A minibinder against a Bacillaceae antibiotic biosynthesis monooxygenase

The target was an antibiotic biosynthesis monooxygenase from Bacillaceae, with this sequence: MNVYIATGTLDFLKKIEKKYANEQMLAMLNENGAILLHETNGQTVFNEPRRFEVLESYGLLKKEGFVVMNNISVTNEGRPLFEHQFKQIAGTVVNTQGLTALRLLRPLSSNPYIIMTVWENKVLYQNWQSSNKTFDQLKVAFDGQHNIFTSVPNTNKYTIAEND

The starting binder had 73 residues: MKLTPEELLDLAFLALMAFMIGADEDSPNNKEAARILGIDPDDPDRSEKIKRKLFDLYNEFMRRYLEAKEAEQ

This is the structural model for those sequences.
Amino acid sequence: MNVYIATGTLDFLKKIEKKYANEQMLAMLNENGAILLHETNGQTVFNEPRRFEVLESYGLLKKEGFVVMNNISVTNEGRPLFEHQFKQIAGTVVNTQGLTALRLLRPLSSNPYIIMTVWENKVLYQNWQSSNKTFDQLKVAFDGQHNIFTSVPNTNKYTIAEND
Amino acid sequence: MKLTPEELLDLAFLALMAFMIGADEDSPNNKEAARILGIDPDDPDRSEKIKRKLFDLYNEFMRRYLEAKEAEQ
């Protein structure tokens, strides 16, 4: 199963969506523009799409809802471990009230991974965000425990001392 | 290092979850995330700074985890 994403004007993308009404396509819009997402086991219909493999899938993509895409850049060495941790995240999220779909999209190029969640509406998405204790835990790690982050490697830069 | 591999994975997971629930400007957690990360909560660029900081932390904890696991073998 693959996902292909094209950009364009909403009017243009909606014409493509209508032309391929037998395909699983989802046009979506925000303040920055429009995209058309195509989920298929077949070939893309786009000329130069962004290309992804679907690694995790929950729920059917409905023609309605509020879509969140988290773009995540992962080093080549970190990819297997990131994909393992994503499965844990999916396990904590898939039963959330208001979640209608979830996809982990692995890039077929050097593009970022996408964690895509689809919600019945923005309010239910924000309720999930508010009910999570992650920032309480992060606050304890930062406010009272400087040592958790003090061993983060830094880059040391030097100027060679000139002899003159 | 003072952190165990298990602690490093827990911190990486925490950073990733924090990105998902707090990096958006419209998130109810956004200004709290900024404060915790040492970013001015009134900075108009705070959401981008939050995302960058959390990704840098995530990748750093994962890198340290992989190094720690290699050293155990």
């Amino acid at each position: 199963m693959n996902v292909y994403i094209a950009t364009g004007t909403l009017d243009f993308l909606k014409k493509i969506e209508k032309k391929y009404a037998n395909e699983q396509m989802l046009a979506m819009l925000n303040e920055n523009g429009a995209i058309l997402l195509h989920e298929t086991n077949g070939q893309t219909v786009f000329n130069e799409p962004r290309r992804f493999e679907v690694l995790e899938s929950y729920g059917l993509l409905k023609k309605e809802g509020f879509v969140v895409m988290n773009n995540i850049s992962v080093t080549n060495e970190g990819r297997p471990l990131f994909e393992h941790q994503f499965k844990q995240i999916a396990g904590t999220v898939v039963n959330t009230q208001g979640l209608t779909a979830l996809r982990l999209l692995r890039p077929l190029s050097s593009n970022p991974y996408i964690i895509m969640t689809v919600w019945e509406n923005k309010v239910l998405y924000q309720n999930w965000q508010s009910s999570n204790k992650t920032f309480d835990q992060l606050k304890v790690a930062f406010d009272g425990q400087h040592n958790i982050f003090t061993s983060v490697p830094n880059t040391n830069k030097y100027t060679i001392a000139e002899n003159d | 290092m003072k952190l165990t591999p298990e602690e490093l994975l827990d911190l990486a997971f925490l950073a990733l979850m924090a990105f998902m629930i707090g990096a958006d400007e419209d998130s109810p957690n956004n200004k709290e995330a900024a404060r915790i990360l040492g970013i001015d909560p009134d900075d108009p660029d705070r959401s981008e700074k939050i995302k960058r900081k959390l990704f840098d932390l995530y990748n750093e904890f994962m890198r340290r985890y992989l190094e720690a696991k290699e050293a155990e073998q």

The site was largely hydrophobic. Binder helix 1 lay against the target's Phe82, Ile89, Trp128 and Phe135, helix 2 met its Phe135, Leu138 and Phe142, and helix 3 reached its Ile72, Leu81 and Phe149. Polar contacts involved target Gln85, Lys122 and Gln129, among others. All structures and binding effects here were computed, and only experiments could confirm them. Every edit was to the binder, and each mutant was built from and compared with the best design so far.

1. With p.Leu14Gly, p.Leu16Val and p.Phe55Leu, the modelled interface deteriorated. In helix 1, Leu14 had rested on target Thr134, Gln137 and Leu138, and Leu16 on Phe82 and Ile89; in helix 3, Phe55 had covered target Ile72. The mutant could not be placed reliably. Each edit removed nonpolar bulk, and glycine also favors helices poorly, so packing and folding may both have suffered.

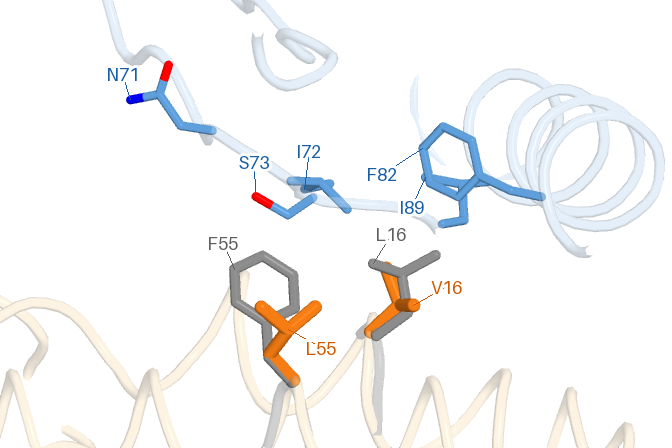
The edits p.Phe55Leu and p.Leu16Val, overlaid on the earlier pose near target Ile72, Phe82 and Ile89, with old side chains gray, new ones orange and target residues blue. Only one of the repeated predictions is pictured each time, with dashes for its possible hydrogen bonds; the text goes by what most predictions agree on, which may be fewer bonds.

2. The combination of p.Glu32Ile, p.Leu57Val and p.Tyr58Phe was predicted to bind more weakly. Glu32 in helix 2 had no lasting partner, but in helix 3, Leu57 had leaned on target Phe149, and Tyr58 had packed against Phe82 while hydrogen bonding to Gln85. No dependable pose emerged. Valine's shorter reach and phenylalanine's missing hydroxyl were both plausible causes.

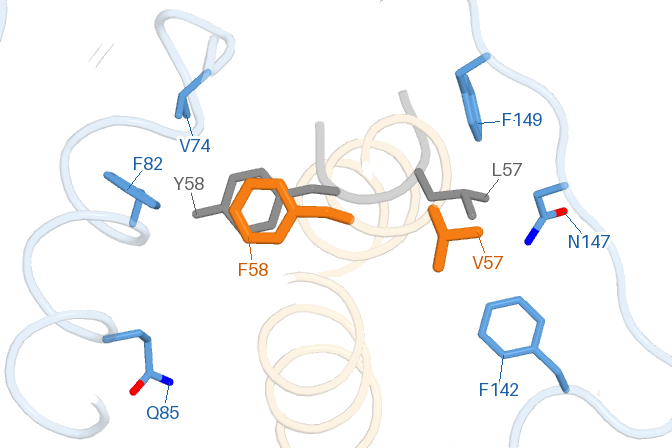
The edits p.Leu57Val and p.Tyr58Phe beside target Phe82, Gln85 and Phe149.

3. Together, p.Met17Phe, p.Ile21Val and p.Ala33Met were predicted to diminish binding. Met17 had fitted among target Ile89, Trp128 and Thr134, Ile21 had sat at the end of helix 1 by Trp128 and Phe135, and Ala33 in helix 2 had faced Phe135. The new arrangement was uncertain. A rigid ring at 17 or a long chain at 33 might have crowded these spots, though no edit was tested alone.

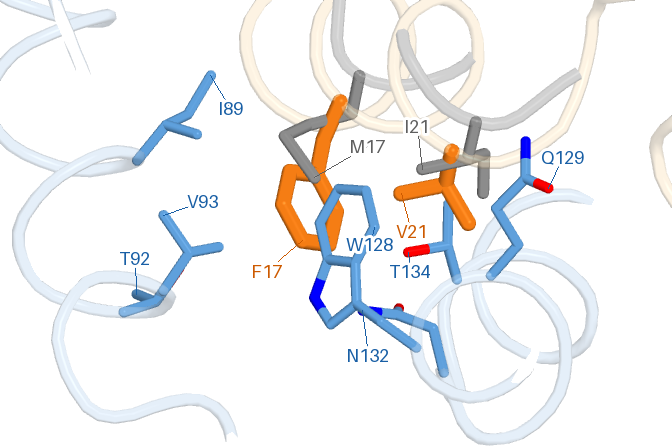
The edits p.Ile21Val and p.Met17Phe among target Ile89, Trp128, Gln129 and Thr134.

4. Under p.Phe13His, p.Ala15Val and p.Ile21Val, all in helix 1, the modelled interface improved greatly. His13 kept phenylalanine's contact with target Ile89 but left Gln88, and Val15 grazed Leu138, where alanine had made no regular contact. Val21 gave up target Thr134 while keeping Trp128, Gln129, Asn132, Phe135 and the backbone hydrogen bond to Gln129. Nearby, binder Met17 gained target Val93, Phe19 gained Asn71, and Met20 traded Ile89 for Phe86. Helix 1 may therefore have seated better, although the credit could not be divided. Since p.Ile21Val also appeared in mutant 3, its companions evidently mattered. This became the best design so far, and all three edits were carried forward.

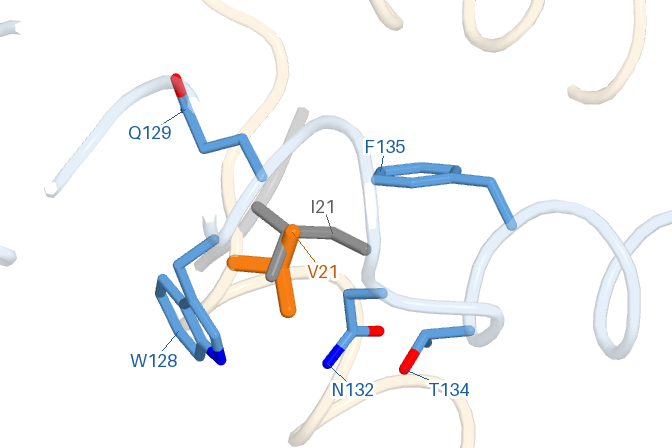
The edit p.Ile21Val next to target Trp128, Gln129, Asn132, Thr134 and Phe135.

5. The pair p.Ile36Asn and p.Lys53Asp was predicted to bind far more weakly. Ile36 in helix 2 had nestled among target Phe135, Leu138, Lys139 and Phe142, whereas Lys53 in helix 3 had only brushed Phe149. The mutant found no convincing placement. A polar amide probably suited that greasy patch badly, though the charge reversal at 53 could have contributed.

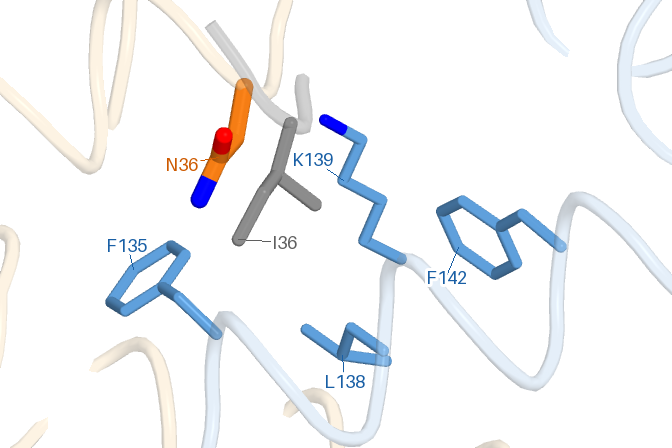
The edit p.Ile36Asn with target Phe135, Leu138, Lys139 and Phe142.

6. After p.Leu16Phe, p.Asn59Gln and p.Met62Phe, the modelled interface deteriorated sharply. Leu16 had packed against target Phe82 and Ile89; in helix 3, Asn59 had skimmed the target's Ser73 to Thr75 loop and Met62 had touched Leu81. With no trustworthy pose, crowding by the new rings was only an inference. Both smaller and larger residues at 16 had now accompanied losses, suggesting a need for leucine's shape.

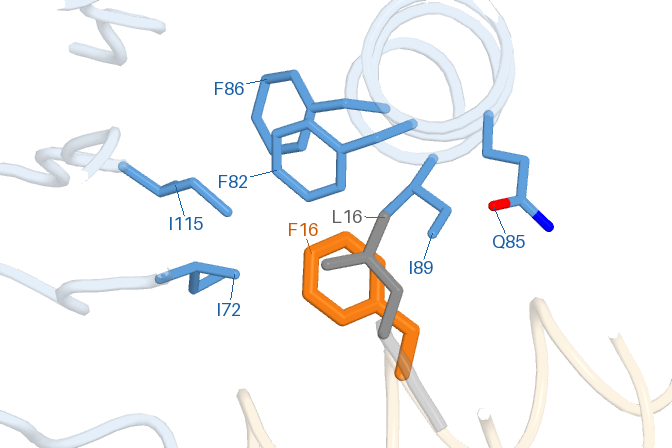
The edit p.Leu16Phe near target Phe82, Gln85, Phe86 and Ile89.

7. Introducing p.Leu9Ile and p.Arg64Lys left predicted binding about the same. In helix 1, Ile9 preserved leucine's contact with target Leu81 and its backbone hydrogen bond to Gln85, and added packing on Gln85. In helix 3, Lys64 lost arginine's faint touch on target Ser151 and Val152. These conservative swaps seemed tolerated but were not kept.

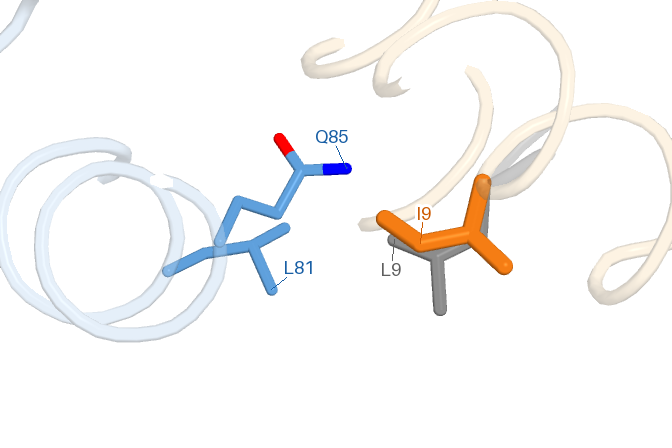
The edit p.Leu9Ile beside target Leu81 and Gln85.

8. The edits p.Gly22Leu, p.Ile36Glu and p.Leu66Asn were predicted to diminish binding severely. Gly22, just past helix 1, had lain lightly against target Gln129 and Phe135, and Leu66 in helix 3 had met Glu77. No reliable complex was obtained. Glutamate at 36 brought charge to a mostly hydrophobic patch, a cost that target Lys139 may not have repaid, while leucine could have strained the loop at 22.

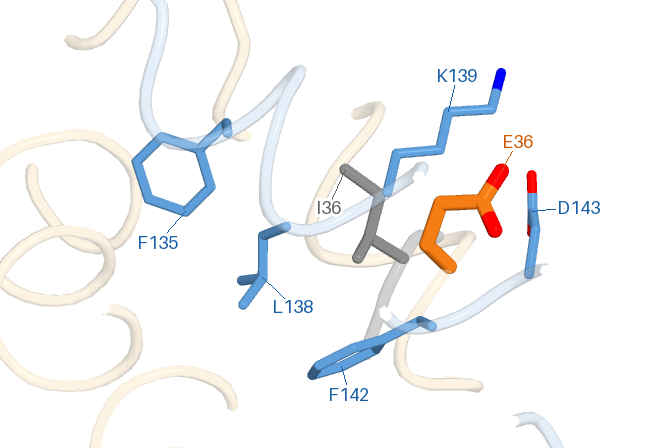
The edit p.Ile36Glu, overlaid on the earlier pose by target Phe135, Leu138, Lys139 and Phe142.

9. With p.Tyr58Ile and p.Glu60Lys in helix 3, the binder was predicted to bind much more weakly. Ile58 retained neither tyrosine's packing on target Phe82 nor its hydrogen bond to Gln85, and Lys60 lost a marginal contact with Val152. Helix 1 also surrendered its newer contacts with target Val93, Asn71 and Phe86. Taken with mutant 2, this suggested that tyrosine's ring and hydroxyl together helped position the binder.

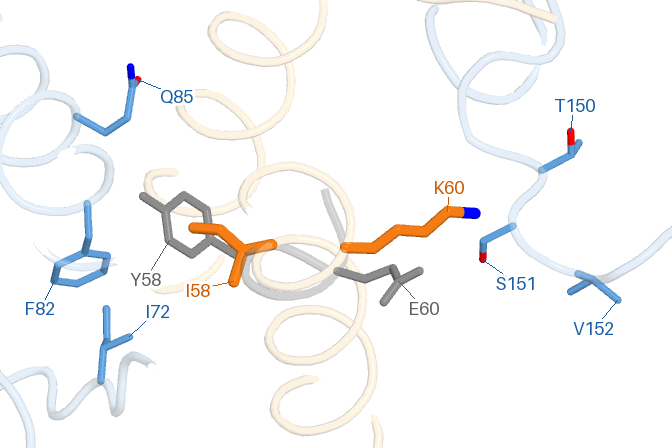
The edits p.Tyr58Ile and p.Glu60Lys near target Phe82, Gln85 and Val152.

10. When p.Leu3Met and p.Ala12Ile were combined, the modelled interface deteriorated. Met3, in the opening loop, lost leucine's light touch on target Gln145 and Ile148, while Ile12 in helix 1 pressed on Gln85, which alanine had barely reached. The binder shifted: its Asp24 and Asp26 formed salt bridges with target Lys157, but Glu32 lost one with Lys139, Ile36 left Phe142, and Phe55 left Ile72. Extra bulk at 12 may have levered the binder out of place.

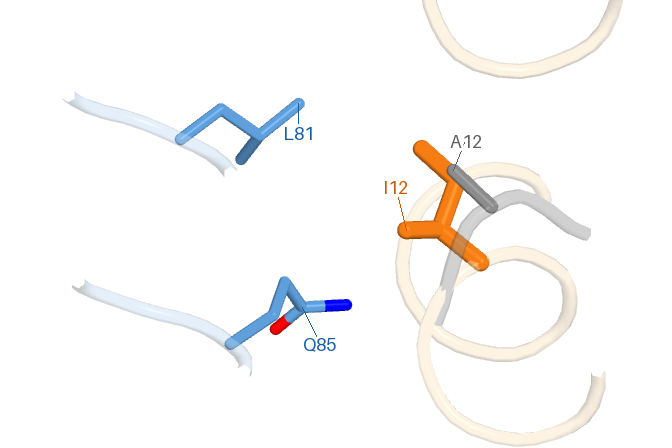
The edit p.Ala12Ile facing target Leu81 and Gln85.

11. The set p.Asp26Pro, p.Ile36Val and p.Phe61Tyr was predicted to diminish binding greatly. Asp26, in the loop after helix 1, had made a salt bridge to target Lys122 and a backbone hydrogen bond to Gln126; Phe61 in helix 3 had covered target Ile148 and Phe149. The mutant's position remained unresolved. Proline could not form that salt bridge, valine offered less to the patch around target Phe142, and tyrosine added a hydroxyl at a nonpolar contact. Any of these could have mattered.

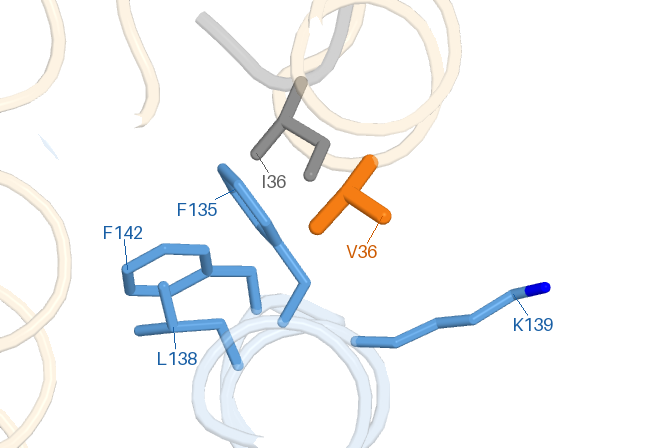
The edit p.Ile36Val amid target Phe135, Leu138, Lys139 and Phe142.

12. For p.Lys51Trp with p.Glu60Gln, the modelled interface was essentially as good as before. Both helix 3 positions stayed peripheral: the glancing contact at 51 moved from target Asn70 to Asn71, and that at 60 from Val152 to Pro153. Binder Ser27 gained a hydrogen bond to target Gln129, while Phe61 slipped off Ile148. Even tryptophan apparently found little to grip, and neither edit was retained.

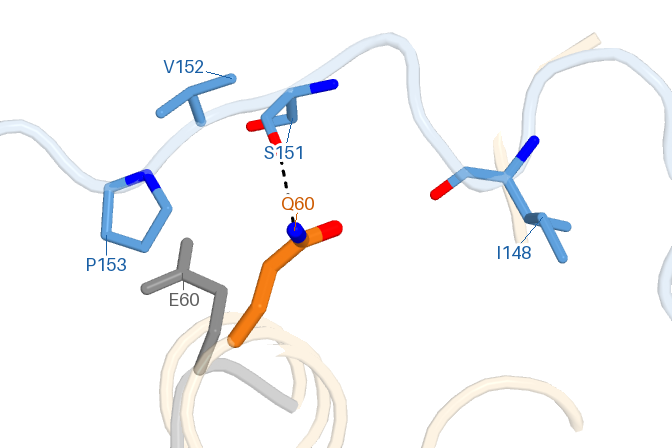
The edit p.Glu60Gln near target Ser151, Val152 and Pro153.

13. The mutant carrying p.Leu16Gln and p.Tyr65Trp was predicted to bind far more weakly. Gln16 still touched target Phe82 and Ile89, and Trp65 in helix 3 still met Leu81, as their predecessors had. However, binder Met17 and Met20 moved toward target Trp128 and off Val93 and Phe86, and Phe19 left Asn71. A polar amide against hydrophobic partners was a likely liability, since touching a surface need not mean suiting it, although tryptophan's bulk could not be excluded.

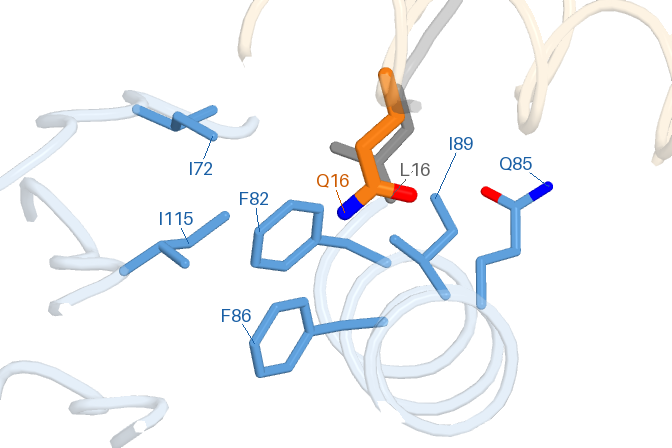
The edit p.Leu16Gln by target Phe82, Phe86 and Ile89.

14. Following p.Leu54Lys and p.Glu60Leu, the modelled interface deteriorated heavily. These helix 3 residues had only grazed target Leu138 and Val152, respectively, and the mutant gave no credible pose. Such slight contacts did not explain the loss; lysine may instead have disturbed the binder's own packing.

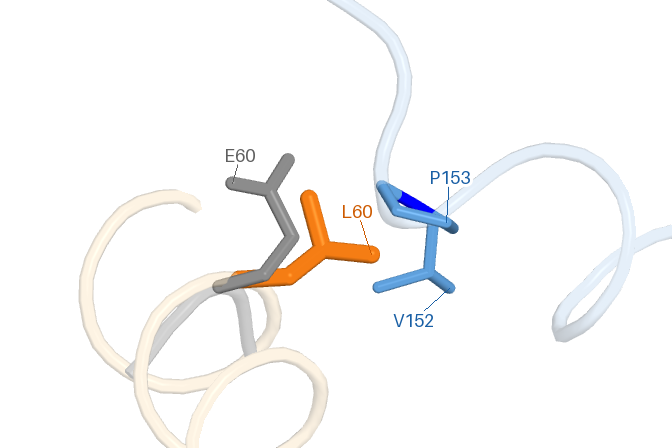
The edit p.Glu60Leu, overlaid on the earlier pose beside target Val152 and Pro153.

15. Combining p.Ala18Ile, p.Val21Ala and p.Gly22Asn was predicted to diminish binding drastically. At the end of helix 1, Ala18 had faced target Phe135, Val21 had filled the space by Trp128, Gln129, Asn132 and Phe135, and Gly22 had begun the loop. How the mutant would sit was unclear. It may have been too bulky at 18, too small at 21, or short of glycine's flexibility at 22.

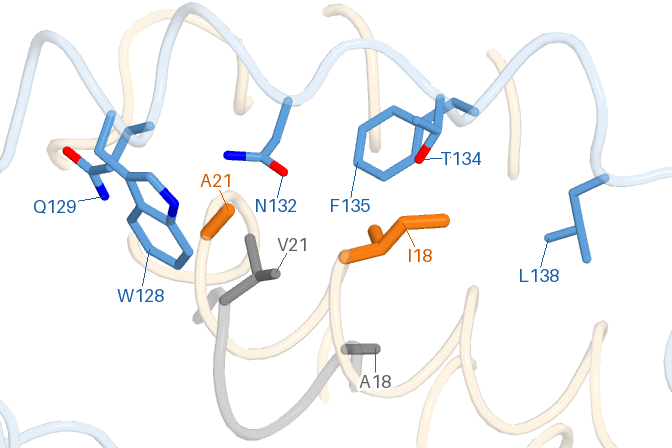
The edits p.Val21Ala and p.Ala18Ile near target Trp128, Asn132, Phe135 and Leu138.

16. With p.Ala33Tyr and p.Leu57Glu, the binder was predicted to bind much more weakly. Ala33 had sat against target Phe135, and Leu57 among Phe142, Phe149 and Val152. No pose could be trusted. As in mutant 3, a large residue at 33 may have lacked room, while glutamate at 57 would have been costly to bury among nonpolar side chains.

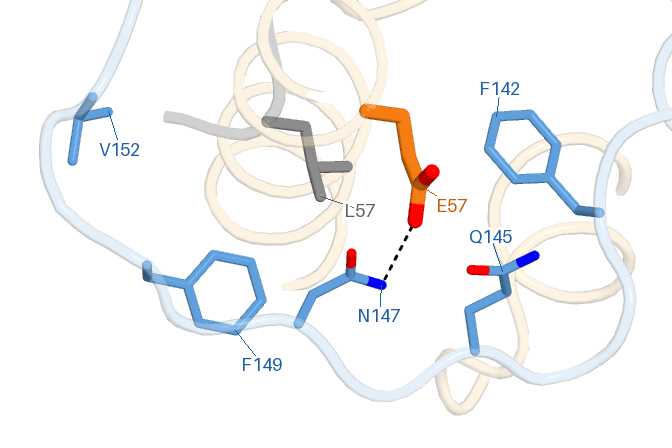
The edit p.Leu57Glu among target Phe142, Phe149 and Val152.

17. The pair p.Met1Ser and p.Met62Val was predicted to boost binding. At the binder's N terminus, Ser1 lightly touched target Asn147, where methionine had had no regular partner. In helix 3, Val62 packed on target Leu81 just as methionine had. A compact side chain might have fitted better there, consistent with the loss that accompanied phenylalanine in mutant 6, but the contacts changed too little to settle the cause. Both edits were kept.

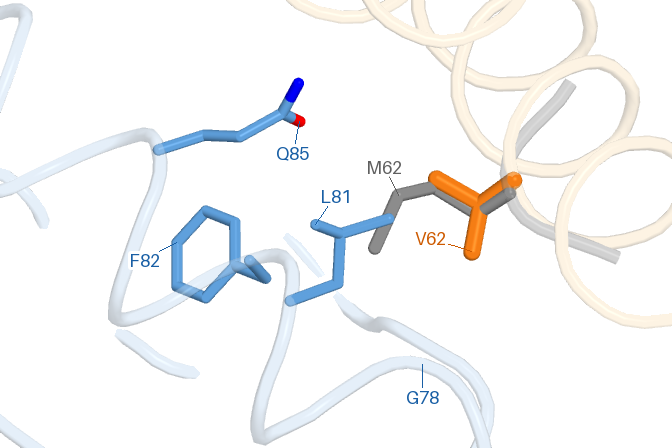
The edit p.Met62Val beside target Gly78, Leu81, Phe82 and Gln85.

Mutant 17 was the best design overall. It carried p.Met1Ser, p.Phe13His, p.Ala15Val, p.Ile21Val and p.Met62Val, had a confidently modelled interface, and was predicted to bind far more tightly than the starting binder.

Its sequence was: SKLTPEELLDLAHLVLMAFMVGADEDSPNNKEAARILGIDPDDPDRSEKIKRKLFDLYNEFVRRYLEAKEAEQ

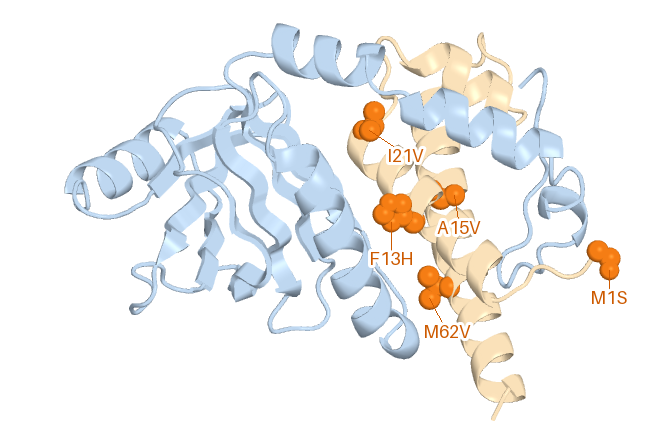
The final complex, with the target pale blue, the binder pale orange and side chains that differ from the start as orange spheres.

What did this target want? Because edits came in groups, each preference was an inference, but the predictions favored closely fitted hydrophobic side chains on all three binder helices. Helix 1 used Leu16 against target Phe82 and Ile89, Met17 and Met20 around Val93, and Val21 by Trp128 and Phe135, with His13 and Val15 alongside. Helix 2 placed Ile36 among target Phe135, Leu138 and Phe142. Helix 3 set Phe55 on target Ile72, Leu57 on Phe149, Phe61 on Ile148 and a compact Val62 on Leu81. The favored polar contacts joined binder Tyr58 to target Gln85, binder Asp26 to target Lys122, and the backbone of binder Val21 to target Gln129.

The predictions also favored keeping binder positions 12, 18, 22 and 33 small. They argued against polar or charged residues at 16, 36 and 57, against shortening those side chains to valine, against bulky rings at 16, 17 and 62, and against replacing Tyr58.